Side-chain preferences of a minibinder against a Neocallimastigaceae exonuclease domain-containing protein

The site on this exonuclease domain-containing protein from Neocallimastigaceae poses a mixed chemical problem. It consists mostly of loops, where aromatic rings and prolines lie among lysines and other polar residues, so a binder must cover nonpolar surface while leaving charged groups water or a partner.

Target sequence: MKSNKVHQTPQPFKYYCVIDYEATCEEGGGLDYPNEIIEFPAVLVRSWTNTIVDEFHEYVKPVNQPILTQYCKDLTGITQEQVDEADYFPKVLENFEKWLSLYSEFPYENICFVTDGPWDIRDFIRKQCMVSQIERPIYFYKWNNLRKTFKHFYKLDNQKRLNEMLDYLGMTFEGHEHCGLDDTRNITRIVQCMLASKCYFKYNMEYPQSKKQ

Starting minibinder, 93 residues: MTIEELFEKALDFLFDIDMPTEEFFELYEEFVKENGFEINLYSFLAFAYFTARDKLGDKEIAELIYNLFRELAKKNGEEDVLEEFEKLIKENE

A model of the two together, with the target as the first chain:
């Protein structure tokens, strides 16, 4: 079955949802720093047509670190007023699920989440779920780490950071670096470029499940 | 109805029949390789047709998928692809 008229490429998911969280931080904070999510941006791509169909964007009020450090504000561009006026994470997550439900039924099996590196879904969600006293969402147990997909698709020796991936593709960053929404949009531009090159996006990250015994 | 609208309707329908997305796609890739097809909407609808008919035993869903394939082929002027699909159906009855 060959065609010169059908240009849509089958993909293993109906949607790719790009996420790039911003979180509380302080200068010199190590791997064990108790990050709390303060910005929740997401961009939804319809995979077979390679089109952006929607965006989700909410700020999140931190619980244990209600006052942002100056370092955090300088890095992220997020203001104290933005987090003070925001909902706590459980409500923001509920709003995110309502948004996803416009496109897919829970548990969103036709959506693959895509992140720049493993940290947003592996570590920030883990830390945030502990602070908020909620369970990890079932749909965050498997996802795509774009750095791994990018490395394998282009047969590179090493994973590349966001700006290095853009540079490899002959692209420049659009908008403001370290703005969570603009970072998410630029990660999406990389995803769309790879889709146009007939890349298949599959799960390549898995969060360990607790045994029920 | 435009080609794009037919495509979106076909895609929405396929995801509504509760097939595991990643496992379904792996089996689809095998189907494409075994038959020497290209990865495109036609080969995907053909795979979904046989899955509905032969694995799910759902003749009504299989007929709906066949009708979507036919409408797509007619809108594209690719009746030769439809004839190939119909031959494949007959050979695997």
């Amino acid at each position: 079955m060959k065609s010169n008229k059908v240009h849509q490429t089958p993909q293993p998911f109906k949607y790719y949802c790009v996420i790039d969280y911003e979180a509380t931080c302080e200068e010199g904070g190590g791997l064990d720093y108790p990050n709390e999510i303060i910005e929740f941006p997401a961009v939804l791509v319809r995979s077979w047509t390679n089109t952006i169909v929607d965006e989700f964007h909410e700020y999140v009020k931190p619980v244990n670190q209600p006052i942002l450090t100056q370092y955090c504000k300088d890095l992220t561009g997020i203001t104290q007023e933005q987090v003070d006026e925001a909902d706590y994470f459980p409500k923001v997550l509920e709003n995110f699920e309502k948004w996803l439900s416009l496109y897919s039924e829970f548990p969103y099996e036709n959506i693959c989440f895509v992140t720049d590196g493993p940290w947003d879904i592996r570590d920030f969600i883990r830390k945030q779920c502990m602070v908020s006293q909620i369970e990890r969402p079932i749909y965050f147990y498997k996802w795509n780490n774009l750095r791994k997909t990018f490395k394998h698709f282009y047969k590179l020796d090493n994973q590349k950071r966001l700006n290095e991936m853009l540079d490899y593709l002959g692209m420049t960053f659009e908008g403001h670096e370290h703005c969570g929404l603009d970072d998410t949009r630029n990660i999406t531009r990389i995803v769309q470029c790879m889709l146009a090159s007939k890349c298949y996006f599959k799960y390549n990250m898995e969060y360990p499940q607790s045994k029920k015994q | 109805m435009t080609i794009e609208e037919l495509f979106e309707k076909a895609l929405d329908f396929l995801f509504d029949i509760d097939m595991p997305t990643e496992e379904f796609f792996e089996l689809y890739e095998e189907f494409v390789k075994e038959n020497g097809f290209e990865i495109n909407l036609y080969s995907f609808l053909a795979f979904a047709y046989f899955t509905a008919r032969d694995k799910l035993g759902d003749k009504e869903i299989a007929e709906l998928i066949y009708n979507l394939f036919r409408e797509l082929a007619k809108k594209n002027g690719e009746e030769d692809v439809l004839e190939e699909f119909e031959k494949l159906i007959k050979e695997n009855e």

All structures and binding effects described here come from computation, not measurement. Every substitution is in the binder, and each design is built from and compared with the incumbent, the best design so far.

(1) Alanine in place of Phe44, in helix 3, seems to do nothing to predicted binding. The methyl group still meets target Pro10 and Trp48, and binder Leu14 now reaches that tryptophan, perhaps compensating for the missing ring. The starting design remains the incumbent.

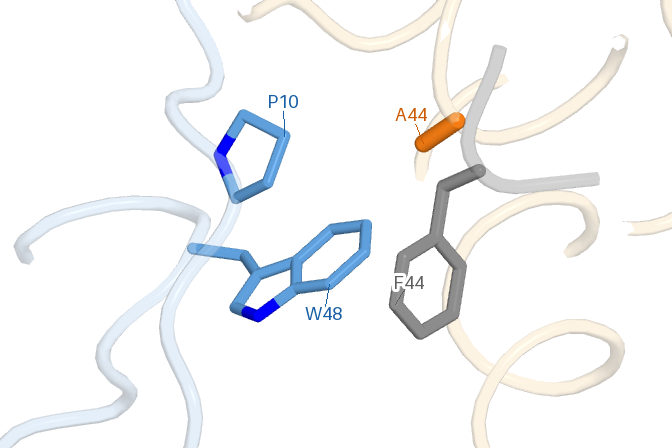
Alanine (orange) in place of Phe44 (gray), with target Pro10 and Trp48 (blue). Each close-up shows one of several predicted models, with close polar atoms joined by dashes; the description keeps to bonds found in a majority of the models.

(2) According to the prediction, tryptophan in place of Phe25 and aspartate in place of Asn76 make the binder better at holding the target. In helix 2, the larger ring keeps target Pro10, Gln11, Pro12 and Tyr200 and adds Lys202. In helix 4, the aspartate stays against target Lys5 and gains a hydrogen bond to His7. Either could account for the gain, and both enter the incumbent.

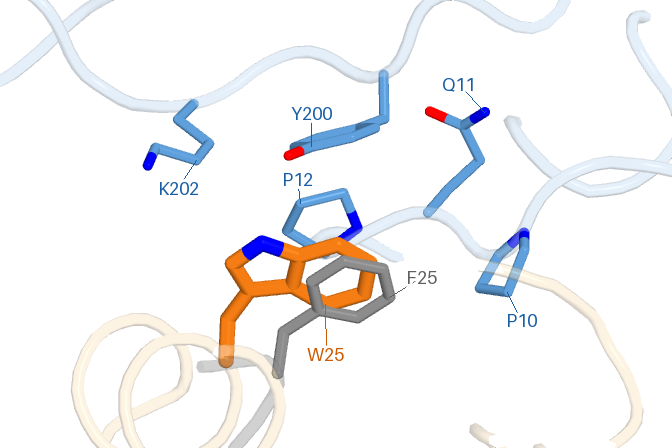
Tryptophan in place of Phe25, with target Pro10, Gln11, Pro12, Tyr200 and Lys202.

(3) If we introduce valine in place of Trp25, we see much looser predicted binding. No reliable complex emerges, probably because a short, branched side chain cannot span target Pro10, Pro12 and Tyr200 as an aromatic ring does. The tryptophan stays.

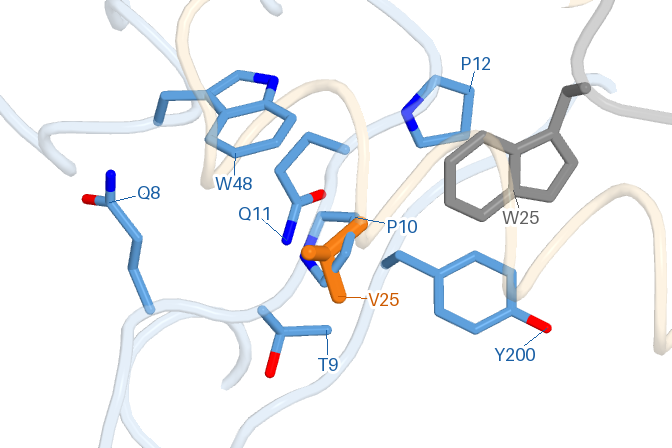
Valine in place of Trp25, overlaid on the earlier pose near target Pro10, Pro12 and Tyr200.

(4) Aspartate in place of Leu11, with methionine in place of Asn40, makes predicted binding far weaker. In the incumbent, the helix 1 leucine rests on target Trp48 and the loop asparagine hydrogen-bonds to the backbone of target Met1. Losing either interaction could matter, but the variant cannot be placed with confidence. Neither substitution is kept.

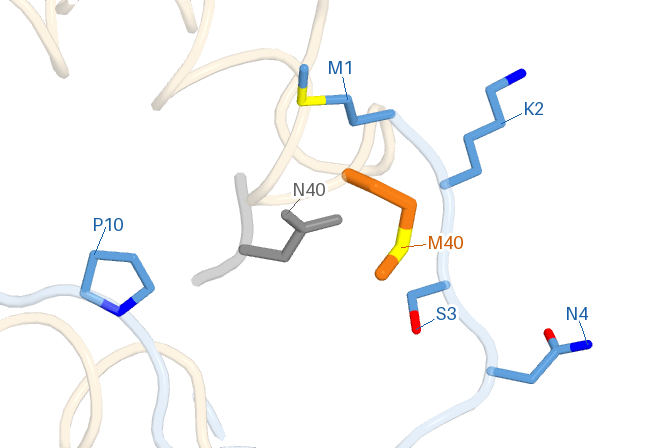
Methionine in place of Asn40, overlaid on the earlier pose near target Met1 through Asn4.

(5) Lysine in place of Leu11 greatly weakens modelled binding and is not retained. The bound arrangement is again uncertain. With Asn40 of the binder intact, the loss traces to position 11, suggesting that target Trp48 needs an uncharged, hydrophobic neighbour there.

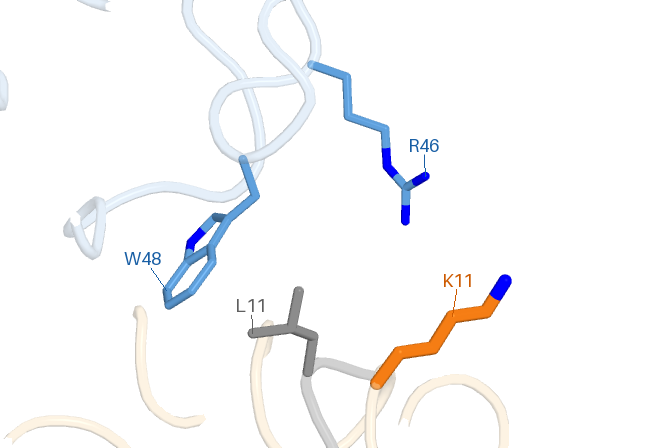
Lysine in place of Leu11, overlaid on the earlier pose near target Arg46 and Trp48.

(6) Here glycine in place of Leu41 lowers predicted binding. The leucine lies against target His7 and Trp48, whereas glycine only grazes target Val6, Gln8 and Pro10. Removing the side chain probably leaves a gap and may loosen helix 3. The incumbent stands.

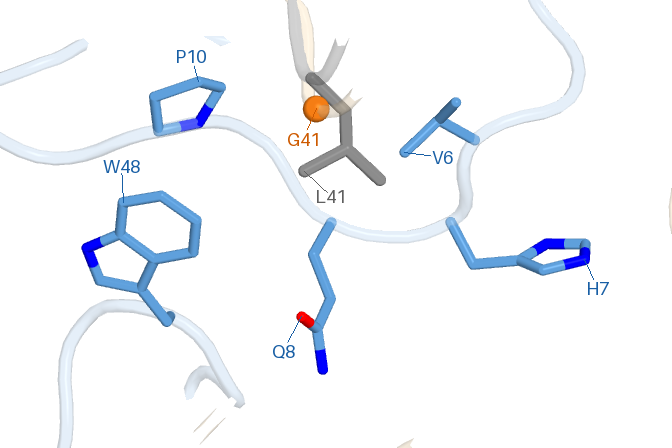
Glycine in place of Leu41, with target Val6, His7, Gln8, Pro10 and Trp48.

(7) Lysine in place of Phe15, in helix 1, seems to hurt computed binding. The ring nestles among target Pro12, Phe13, Lys14, Trp48 and Asn110, while lysine finds no lasting partner. The salt bridge from binder Asp12 to target Lys14 also disappears. A flexible cation appears ill suited to this largely nonpolar niche, and phenylalanine stays.

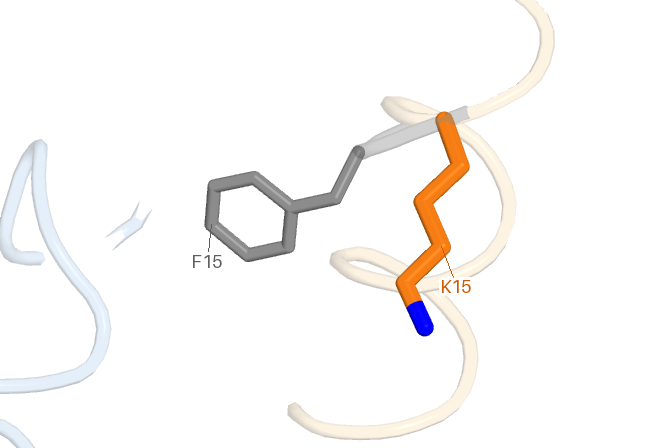
Lysine in place of Phe15, with the old binder overlaid on the new pose.

(8) According to the prediction, proline in place of Thr21 improves the binder's hold on the target. Threonine's hydrogen bonds to target Asn110 and the Glu109 backbone give way to packing against Glu109, and contact with target Phe13 persists. Two salt bridges vanish elsewhere, so contacts alone do not explain the gain; proline may steady the start of helix 2. This design becomes the incumbent.

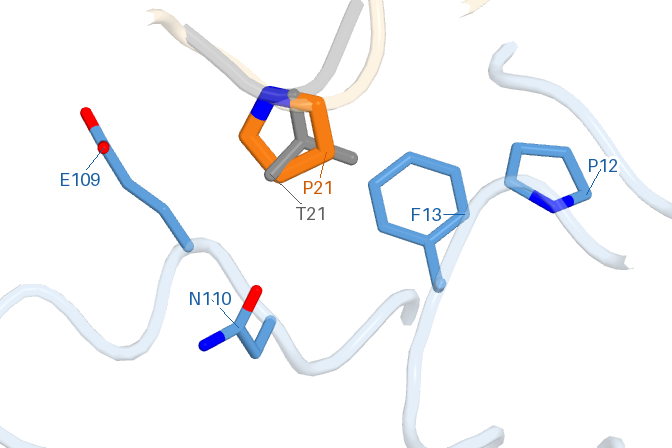
Proline in place of Thr21, with target Pro12, Phe13, Glu109 and Asn110.

(9) If we introduce arginine in place of Pro20 and lysine in place of Leu41, we expect far looser binding. The loop arginine pairs with target Glu109 but approaches the like charge of target Lys142. The new lysine loses target His7 and merely brushes Trp48. Repulsion and lost packing may both contribute, and neither substitution is carried forward.

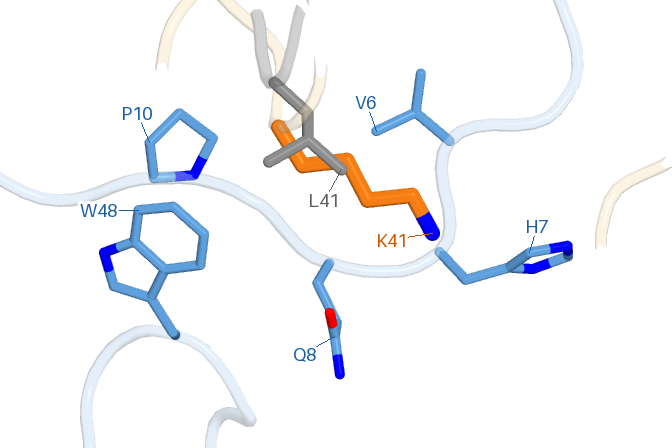
Lysine in place of Leu41, with target Val6, His7, Gln8, Pro10 and Trp48.

(10) Tryptophan in place of Glu38, with histidine in place of Tyr42, makes computed binding much weaker. The original loop glutamate contacts target Lys2, and the helix 3 tyrosine contacts target Ser3. The variant yields no dependable complex, and this design cannot separate the two effects. Both substitutions are dropped.

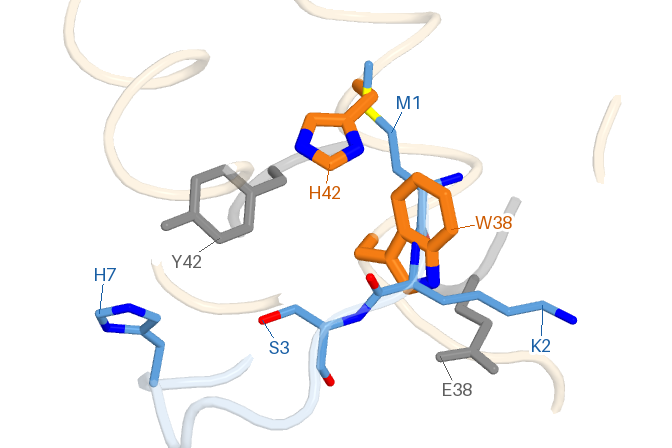
Tryptophan and histidine in place of Glu38 and Tyr42, overlaid on the earlier pose near target Met1, Lys2, Ser3 and His7.

(11) Tyrosine in place of Phe15 weakens predicted binding. The ring keeps its partners and adds hydrogen bonds to target Trp48 and the Gln11 backbone, so the contacts offer no obvious cause. Stripping water from the hydroxyl may cost more than those bonds repay. Phenylalanine is retained.

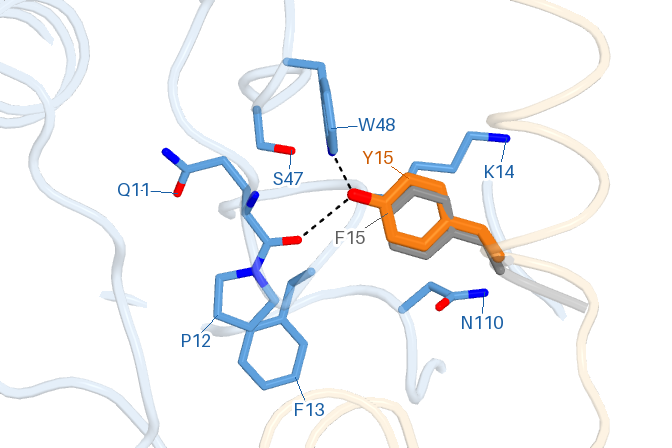
Tyrosine in place of Phe15, with target Gln11, Phe13, Lys14, Trp48 and Asn110.

(12) Here histidine in place of Phe7 and aspartate in place of Ser43 sharply lower modelled binding. The helix 1 phenylalanine lies against target Gln8 and Trp48, and the helix 3 serine skims target Met1. Added polarity at either site could be responsible, but there is no trustworthy pose to inspect. The incumbent is unchanged.

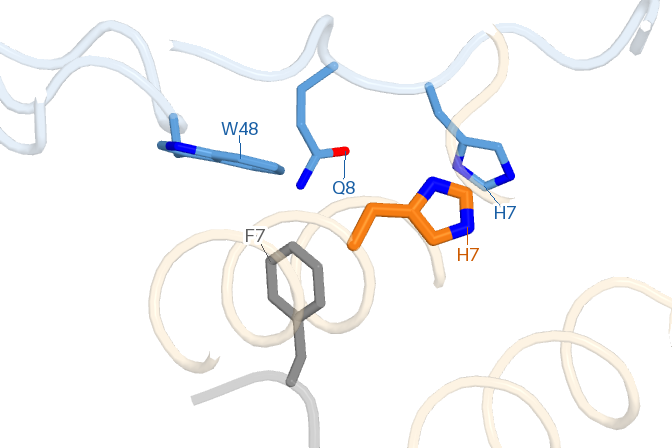
Histidine in place of Phe7, overlaid on the earlier pose near target His7, Gln8 and Trp48.

(13) Leucine in place of Phe7 seems to help predicted binding. It touches target Gln8 and Trp48 more lightly than the ring does, but binder Asp12 regains its salt bridge to target Lys14, and binder Phe15 again meets target Pro12. The smaller side chain may let helix 1 settle more favourably. Leucine joins the incumbent.

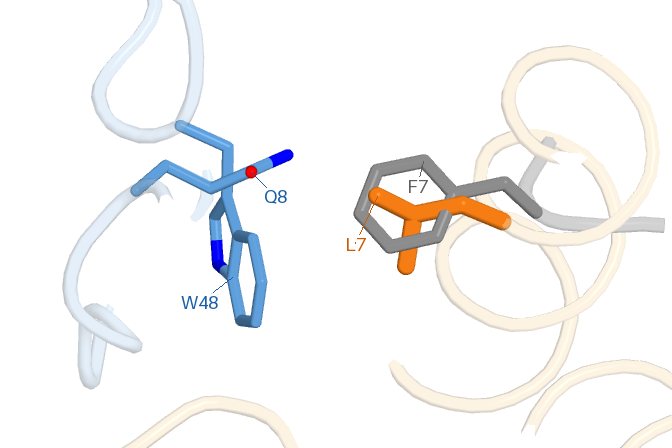
Leucine in place of Phe7, with target Gln8 and Trp48.

(14) According to the prediction, tyrosine in place of Phe15, now alongside Leu7, makes the binder worse at holding the target. It again hydrogen-bonds to the target Gln11 backbone, but loses target Pro12 and Trp48. The hydroxyl appears poorly accommodated in both backgrounds, and phenylalanine remains.

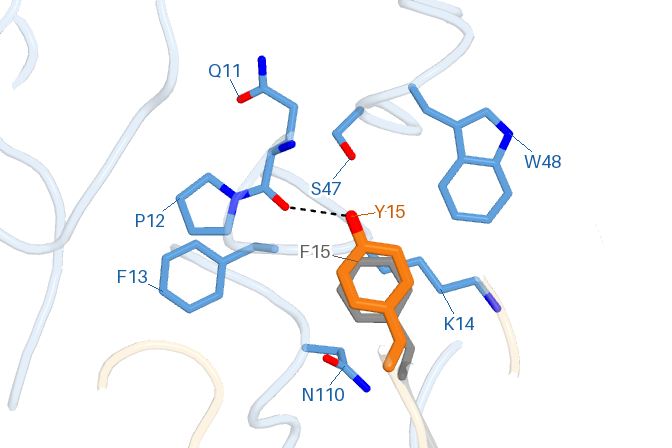
Tyrosine in place of Phe15, with target Gln11, Pro12, Phe13, Lys14 and Trp48.

(15) If we introduce tryptophan in place of Glu38 alone, we see far looser computed binding. No credible complex forms, even with binder Tyr42 intact. A flexible acid plausibly suits target Lys2 better than a bulky ring does, although the incumbent shows packing there rather than a salt bridge. Glutamate stays.

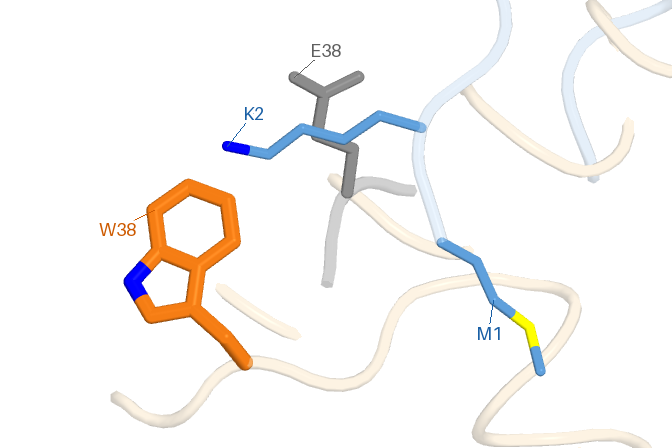
Tryptophan in place of Glu38, overlaid on the earlier pose near target Met1 and Lys2.

The best overall is design 13, carrying Leu7, Pro21, Trp25 and Asp76. It is predicted to bind far better than the starting design, with a confidently modelled interface.

Final sequence: MTIEELLEKALDFLFDIDMPPEEFWELYEEFVKENGFEINLYSFLAFAYFTARDKLGDKEIAELIYNLFRELAKKDGEEDVLEEFEKLIKENE

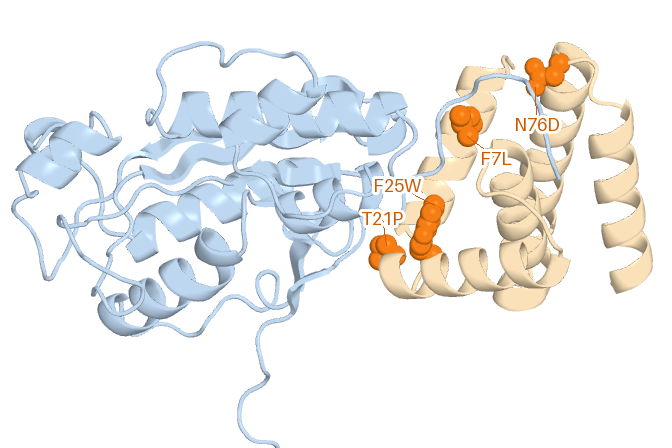
The final complex, with the target pale blue, the binder pale orange and side chains that differ from the start as orange spheres.

The predictions favour a hydrophobic centre: binder Leu11 and Leu41 against target Trp48, phenylalanine at binder position 15 beside target Pro12 through Lys14, and a large aromatic at position 25 across target Pro10, Pro12 and Tyr200. Around it, they favour leucine at binder position 7, proline at 21 and glutamate at 38, while the ring at 44 appears dispensable. Binder Trp25 and Asp76 are supported over the starting residues only as a pair. Binder Glu8, Asp12, Glu22 and Glu29 form salt bridges with target Arg46, Lys14, Lys142 and Lys202, respectively, though no design tests them directly. The predictions disfavour charge at binder position 11, lysine or tyrosine at 15, small side chains at 25 or 41, and tryptophan at 38.